# Substitutions in a minibinder against an archaeal Lrp/AsnC regulator

The target is an Lrp/AsnC family transcriptional regulator from a Thermoprotei archaeon.

Target sequence: MSGKTLDKLDIRLLSELFKDSRTSFSKLSKILKVPRTTIINRVERLIKNGIVRKFTIIPGYQNLGYIFLAFVLVRVRRGGGVRVSSTQVSLAKRILEESSMRENLPWVEEAHIITGEYDILLKVRAKNWEEISRFLIEYLAGLEEVEHTNTLLCLLTVDEQRTPPLARDFEKR

Starting binder: EEEEEEAKRLAKILKALLKLIQKAARKLRRSSSSSSEKAEELTKFLIRLFAKALEALYDLAKNGVAVVSIEF

This is the structural model for those sequences.
């Protein structure tokens, strides 16, 4: 009936992939007790439906030199009574692109449009304090669209990249 | 207890210093249309000073001194 409705096998398959997405289709077939071709077809369907968006890695950021984490809140200038939602998105995209291209800027890992006093939330990883400093007092301060910023320095990441409780949620359907 | 109060005062001073550096950098950017080399050197100095103040404030926060946030 619904092409995007997850069944019991889908939940079990996703659970195994969350543990280790490099688990072979043959091994998944053995674990889940279904034919290998069923696994292949289900993974293809999960990708086509956008349930699985991509396969990638979660790196050890500190081992790559990204030893500092900050969250930067950005308020976008409210000019002329015009809604600035498209301006917010285009600014966020620009910041994401430029942080990846310029040597002395920190890496902006994530950008989100949010409600409240601020418009954009940036998740920022830096190799040193000068990157953060330059980002705040030179880069962001030089953007005409930026009215105000607030920076929250992360003291400790307790956990991140956790998986959702799909088995629990499936039982409620 | 006495060390905690001294650390809180230092954090307050560092936050004030960050604001002063931000203000100086803003003024420099507004006035720098014609003097690029000296403005660039002073900007680099402000960036380094701001970085040192950020590091000091971060170190105080690791010891449980007040929540660290930087308004700009």
């Amino acid at each position: 009936m619904s092409g995007k409705t997850l069944d019991k096998l889908d939940i079990r398959l996703l659970s195994e992939l969350f543990k280790d997405s490099r688990t072979s289709f043959s091994k998944l077939s053995k674990i889940l007790k279904v034919p290998r071709t069923t696994i292949i077809n289900r993974v293809e369907r999960l990708i086509k439906n956008g349930i699985v968006r991509k396969f990638t890695i979660i790196p050890g950021y500190q081992n790559l030199g990204y030893i500092f984490l900050a969250f930067v809140l950005v308020r976008v200038r409210r000019g002329g009574g015009v809604r600035v939602s498209s301006t917010q998105v285009s600014l966020a995209k620009r910041i994401l692109e430029e942080s990846s291209m310029r040597e002395n800027l920190p890496w902006v890992e994530e950008a989100h449009i949010i409600t409240g006093e601020y418009d954009i939330l940036l998740k920022v990883r830096a190799k040193n304090w000068e990157e953060i400093s330059r980002f705040l007092i030179e880069y962001l301060a030089g953007l005409e669209e930026v009215e105000h910023t607030n920076t929250l320095l992360c003291l400790l990441t307790v956990d991140e990249q956790r998986t959702p409780p799909l088995a629990r949620d499936f039982e409620k359907r | 207890e006495e060390e905690e109060e001294e650390a809180k005062r230092l954090a307050k001073i560092l936050k004030a210093l960050l604001k002063l550096i931000q203000k100086a950098a803003r003024k420099l950017r507004r006035s720098s249309s014609s003097s690029s080399e000296k403005a660039e050197e002073l900007t680099k100095f402000l960036i380094r000073l701001f970085a040192k103040a950020l590091e000091a404030l971060y170190d105080l926060a690791k010891n449980g001194v007040a929540v660290v946030s930087i308004e700009f």

All structures and binding outcomes here come from computation, and none has been measured.

## 1. F50L, E55I, F72D

Together, these substitutions are predicted to weaken binding greatly compared with the starting design, our first template. The variant cannot be placed reliably on the target, so only the old contacts can guide us.

In the template, F50 on the binder's second helix and F72 at its tail end both rest on the target's L136 and I137, while binder E55 lies against target W129. Leucine shrinks one hydrophobic contact, and aspartate puts a charge at the other. Both could be costly on a nonpolar patch. The template stays.

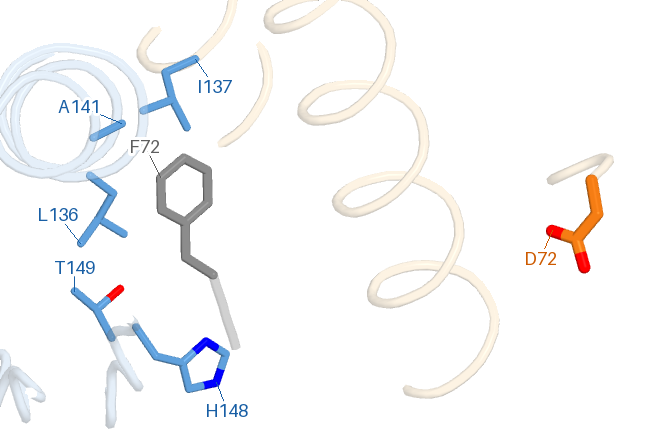
F72D near target L136, I137 and T149, with the variant laid onto the template's pose, the old side chain gray, the new one orange and target residues blue. These views use one predicted model apiece and draw its polar contacts as dashes; the discussion ignores those that don't recur across predictions.

## 2. Y58M, S69K, E71D

Computed binding falls sharply, with no dependable pose, and the template is kept.

The binder's Y58 spans target W129, L153 and L155, a surface that flexible methionine may cover less well than a flat ring. In the tail, binder E71 hydrogen-bonds to target Y118, H148 and N150, which a shorter aspartate might not reach. Lysine replaces a serine that only grazes target N150 to L152. Any of the three could contribute.

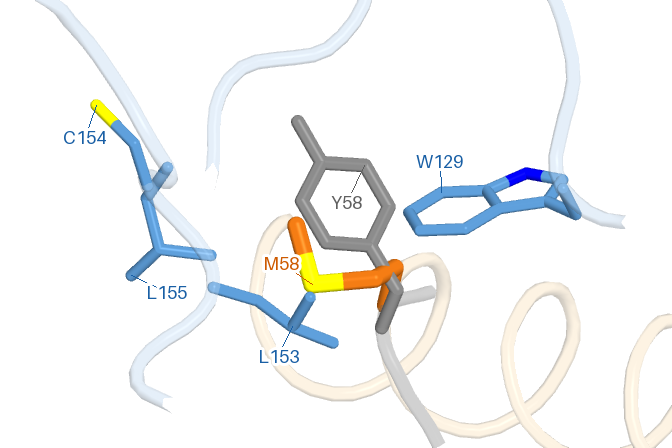
Y58M beside target W129, L153 and L155.

## 3. K44D, I47V, F72L

This combination is predicted to strengthen binding, and it becomes the template.

On the second helix, binder K44 has no lasting target contact, whereas D44 forms a salt bridge with target R134. V47 gives up isoleucine's contact with target E138 but keeps those with S133, R134 and I137, including a backbone hydrogen bond to S133. L72 retains target L136 and the backbone pairing with T149, while losing I137 and a hydrogen bond to H148.

Elsewhere, binder Q22 takes over from A25 against target I137, binder T43 meets target E138, and binder S69 hydrogen-bonds to target N150. The new charge pair is a plausible source of the gain, though its share cannot be separated.

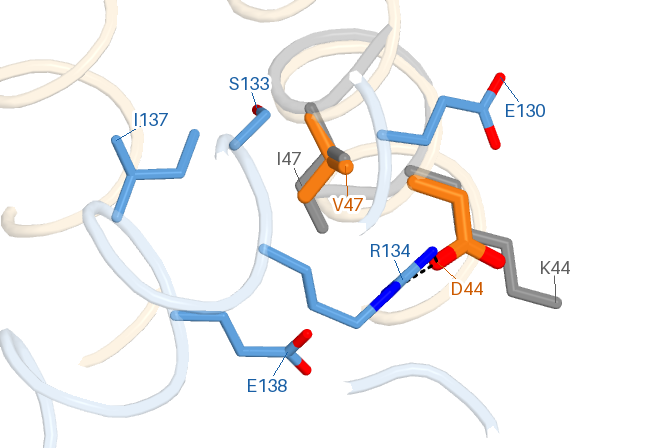
I47V and K44D with target S133, R134, I137 and E138.

## 4. R29F, D44V, F50S

The model expects these changes to hurt badly and finds no convincing complex. None is kept.

R29, on the binder's first helix, hydrogen-bonds to the backbone of target I137 and A141, which a phenylalanine side chain cannot do. Valine cannot replace D44 in the salt bridge to target R134, and serine offers little to cover target L136 and I137 as F50 does. Three kinds of interaction are probably sacrificed at once.

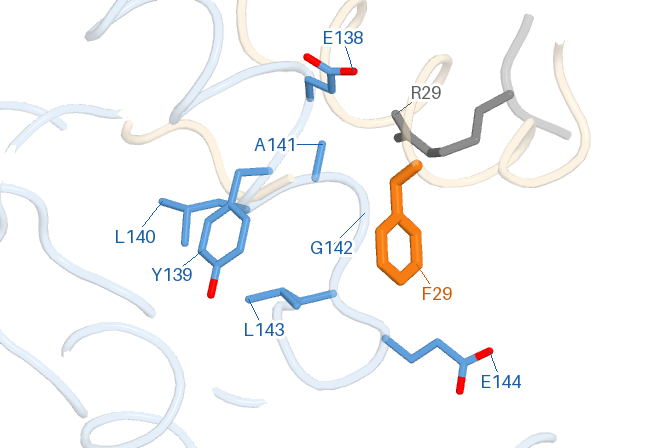
R29F near target A141 and G142, with the variant laid onto the template's pose.

## 5. A51T, A61M, S69H

Predicted binding drops steeply, so the template stands.

Binder T51 keeps alanine's contacts with target W129 and E130 and adds a hydrogen bond to S133. Binder M61 still touches target L155. H69, however, loses serine's hydrogen bond to target N150 and its contact with L152.

Binder V47 also loses its backbone bond to target S133, and the first helix's contacts shift. Larger side chains at these small positions may disturb how the binder sits. Notice that a new hydrogen bond does not guarantee a better design.

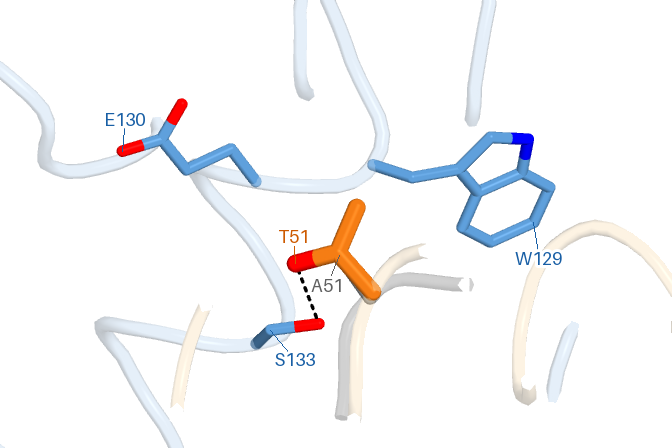
A51T among target W129, E130 and S133.

## 6. I21A, R48K, E71S

Here computed binding goes down, and the variant is set aside.

Binder K48 lies against target E130 just as arginine does. S71 trades glutamate's contact with target N150 for a hydrogen bond to H148. On the first helix, A21 and L18 now meet target I137, while binder Q22 leaves it and binder R29 stops resting on target A141. With gains and losses so mixed, the contacts offer no clear explanation.

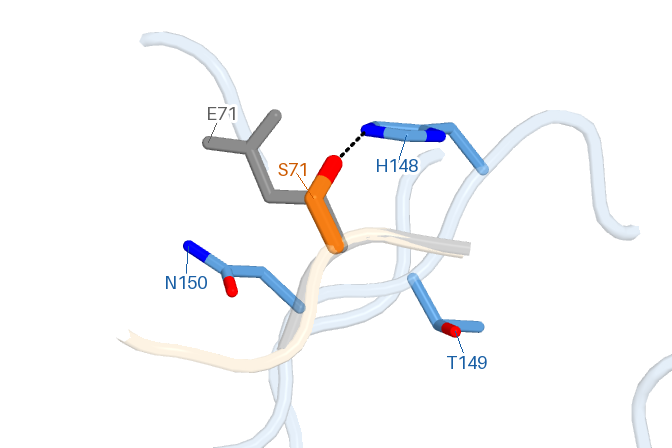
E71S beside target H148, T149 and N150.

## 7. K27R, D44K, L60V

These substitutions are expected to hurt binding and are not carried forward.

Binder positions 27 and 60 have no stable target contact before or after. D44K removes the salt bridge and returns a positive charge to the neighborhood of target R134. Binder K62 and S69 also slip off target L155 and L152, respectively.

This is good evidence for an acid at 44, since it is the only substituted position that touches the target. The other two could still act through the binder's fold.

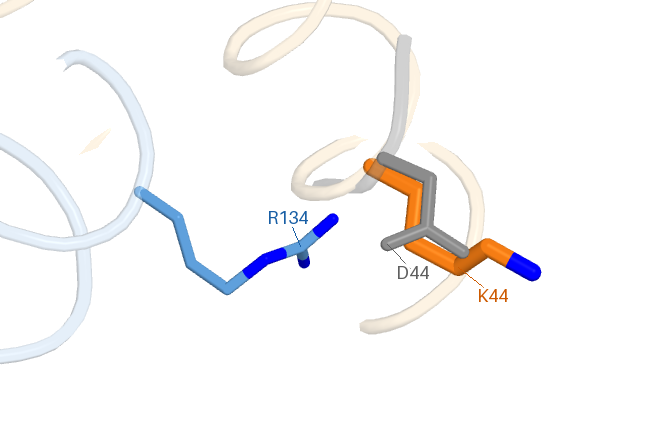
D44K and target R134.

## 8. V47Y, K62S, I70E

A large loss of binding is predicted, and the pose becomes uncertain. The template is unchanged.

Binder V47 nestles among target S133, R134 and I137, where tyrosine may be too bulky. Serine probably lacks the reach of binder K62 toward target L155. Binder I70 pairs its backbone with target T151 and lays its side chain on L153. Glutamate could keep that pairing, but would put a charge against a leucine.

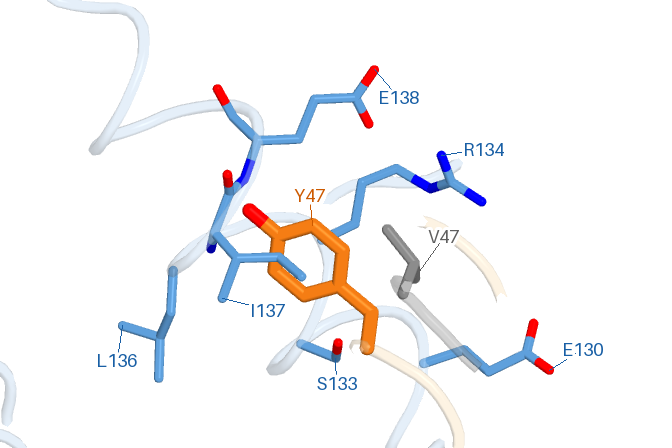
V47Y near target S133, R134 and I137, with the variant laid onto the template's pose.

## 9. L46I, V47M, R48L

The variant is predicted to bind more weakly than the template, which we retain.

Binder residue 46 only brushes target I137 in either form. M47 keeps the backbone bond to target S133, but its packing moves from S133 and R134 toward E138, with I137 retained. L48 nearly loses the contact that arginine makes with target E130.

The binder's D44 salt bridge disappears too, as do its T43 and K62 contacts. One reading is that substitutions can disrupt a neighboring charge pair without replacing either partner.

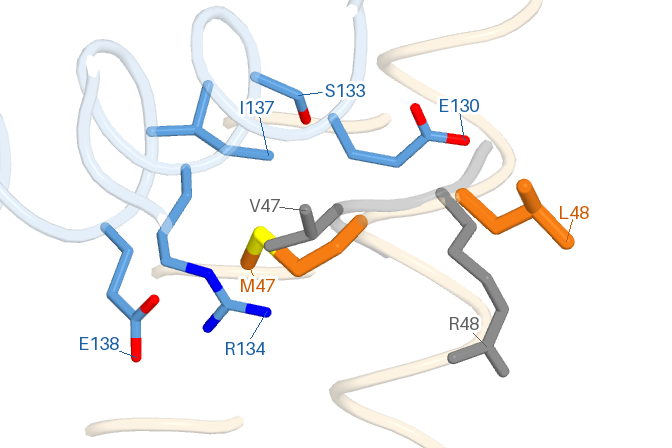
V47M and R48L with target E130, S133, R134, I137 and E138.

## 10. L54F, Y58K, K62R

Computed binding goes far down, leaving no trustworthy placement and no new template.

Binder L54 fits against target W129, I132 and S133. Phenylalanine is also hydrophobic, but its rigid ring may crowd that space. One turn along, lysine replaces the Y58 ring and brings a charge toward target W129, L153 and L155. K62R, beside target L155, is chemically the mildest change.

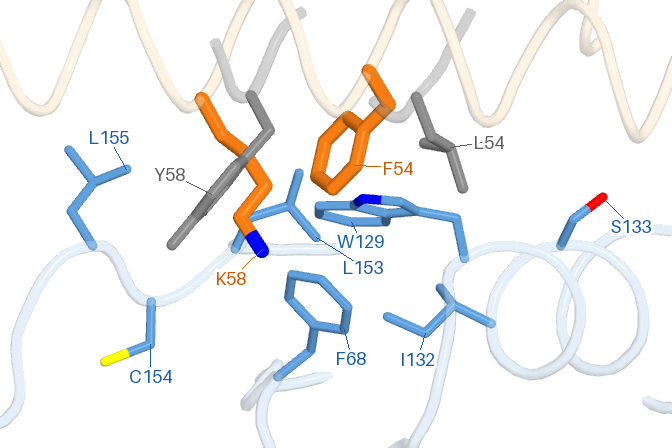
L54F and Y58K near target W129, I132, L153 and L155, with the variant laid onto the template's pose.

## 11. V47T, L54K, E71D

This trio is expected to hurt severely, yields no reliable complex and is dropped.

Threonine matches the shape of binder V47 but brings a hydroxyl near target I137. Aspartate shortens binder E71, which rests on target N150. L54K looks the most disruptive, since burying a charge against target W129 and I132 would mean stripping away its water.

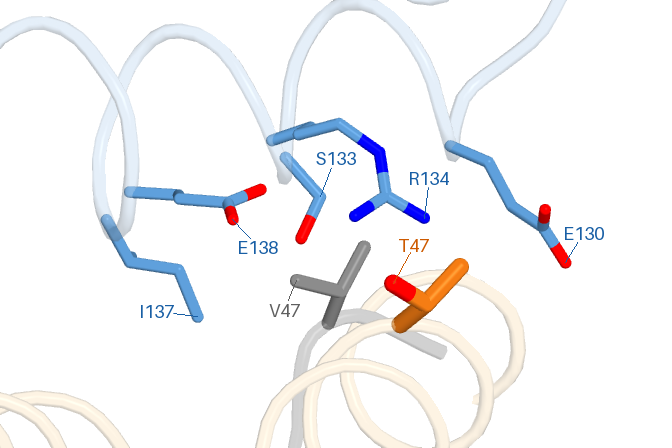
V47T near target S133, R134 and I137, with the variant laid onto the template's pose.

## 12. A25Y, V47L, A51E

Binding is predicted to weaken substantially, and again the template holds.

Binder A25 scarcely reaches target I137, while Y25 touches and hydrogen-bonds to target E138. Against that gain, binder L47 keeps only target I137, losing S133 and R134. E51 retains alanine's contacts but sets a negative charge close to target E130. The binder's D44 salt bridge and its R29 and T43 packing also go. Repulsion and poorer fit probably outweigh the added bond.

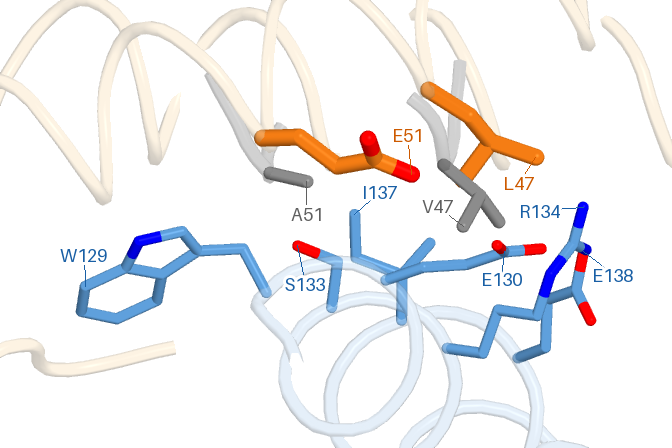
V47L and A51E with target W129, E130, S133 and I137.

## 13. L46Y, L54D, L72F

The prediction is for much weaker binding, without a settled pose, so these are discarded.

L72F restores a residue that the starting design accommodates against target L136, making it an unlikely sole cause. Tyrosine adds bulk at binder position 46, at the fringe of target I137. The stronger suspect is L54D, which offers target W129 and I132 a short, charged side chain in place of a hydrophobic one.

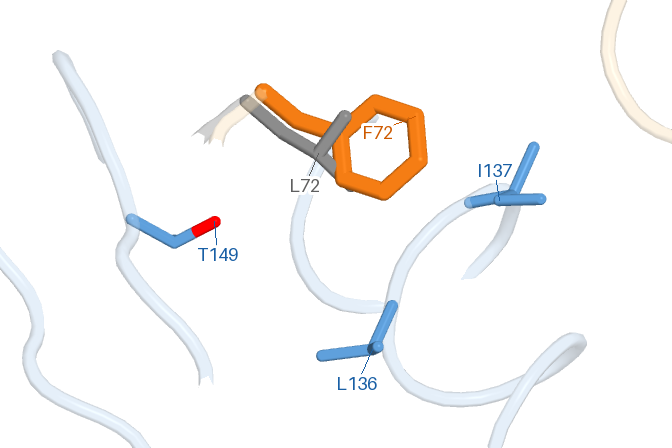
L72F beside target L136, I137 and T149.

## 14. A51L, L54N, Y58N

Computed binding plunges and the binder's position cannot be established. The template remains.

Leucine needs more room than binder A51 takes against target W129 and E130. The two asparagines replace binder side chains that cover target W129, I132, L153 and L155. Asparagine is neutral, which suggests that avoiding charge is not enough here and that nonpolar surface matters.

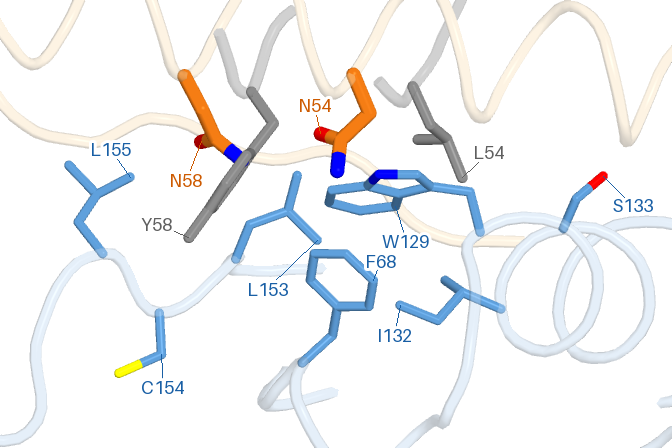
Y58N and L54N near target W129, I132, L153 and L155, with the variant laid onto the template's pose.

## 15. V47K, E55L, L72H

These changes are predicted to weaken binding considerably, with no credible pose, and are left behind.

Lysine at binder position 47 would bring a positive charge toward target R134. Histidine is a more polar partner for target L136 than binder L72 is. Leucine in place of binder E55 might seem suited to target W129, but any benefit is hidden in this combination.

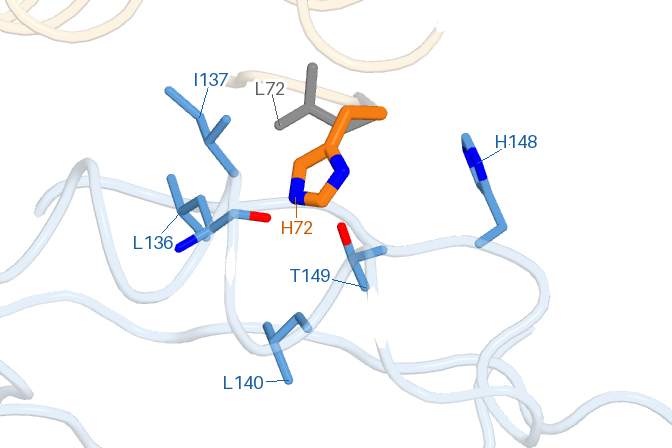
L72H near target L136, I137 and T149.

## 16. E1S, A25V, E40Q

Computed binding goes up, and this variant becomes the template.

Binder residue 1 stays clear of the target. V25 packs against target I137, which alanine hardly reaches. Binder E40 has no persistent contact, but neutral Q40 hydrogen-bonds to target E138.

Better hydrophobic contact and one less acid near E138 may both help, though neither is tested alone. The gain comes despite binder D44 now lying close to that like charge, and despite binder R29 and R48 losing their packing on target A141 and E130.

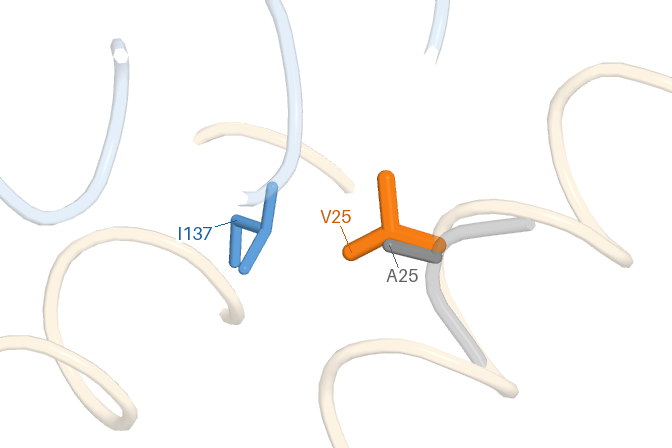
A25V beside target I137.

## The resulting design and what the target favors

The best design overall is variant 16, which carries E1S, A25V, E40Q, K44D, I47V and F72L. Its interface is modelled with confidence, and it is predicted to bind far more strongly than the starting design.

Final binder: SEEEEEAKRLAKILKALLKLIQKAVRKLRRSSSSSSEKAQELTDFLVRLFAKALEALYDLAKNGVAVVSIEL

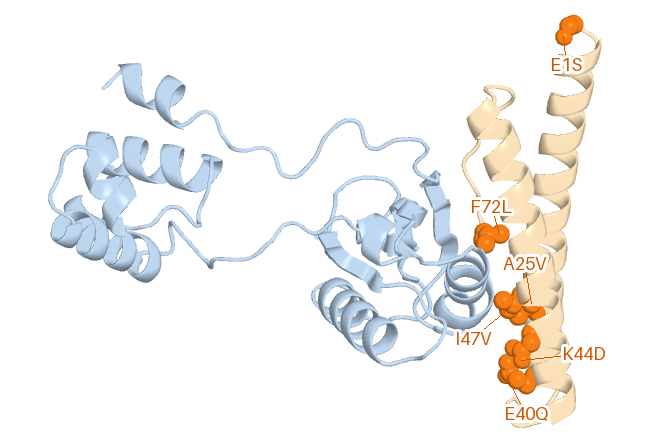
The whole final complex, with the target pale blue, the binder pale orange and the side chains that differ from the start as orange spheres.

Because substitutions always come in threes, preferences at single positions are inferences. The predictions favor a hydrophobic core on the binder's second helix: F50 against target S133 and I137, L54 against W129 and I132, and Y58 across W129, L153 and L155. Compact side chains appear to suit the binder positions around it, with valine at 25 and 47 and alanine at 51.

At the edge, they favor an acid at binder position 44 for target R134 and a neutral hydrogen-bonding partner at 40 for target E138. In the binder's tail, they favor S69 bonding to target N150, and hydrophobic residues at 70 and 72 that cover target L153 and L136 while their backbones pair with T151 and T149.

The predictions argue against charged or polar replacements at binder positions 54, 58, 70 and 72, extra bulk at 47 and 51, and like charges facing target E130 or R134.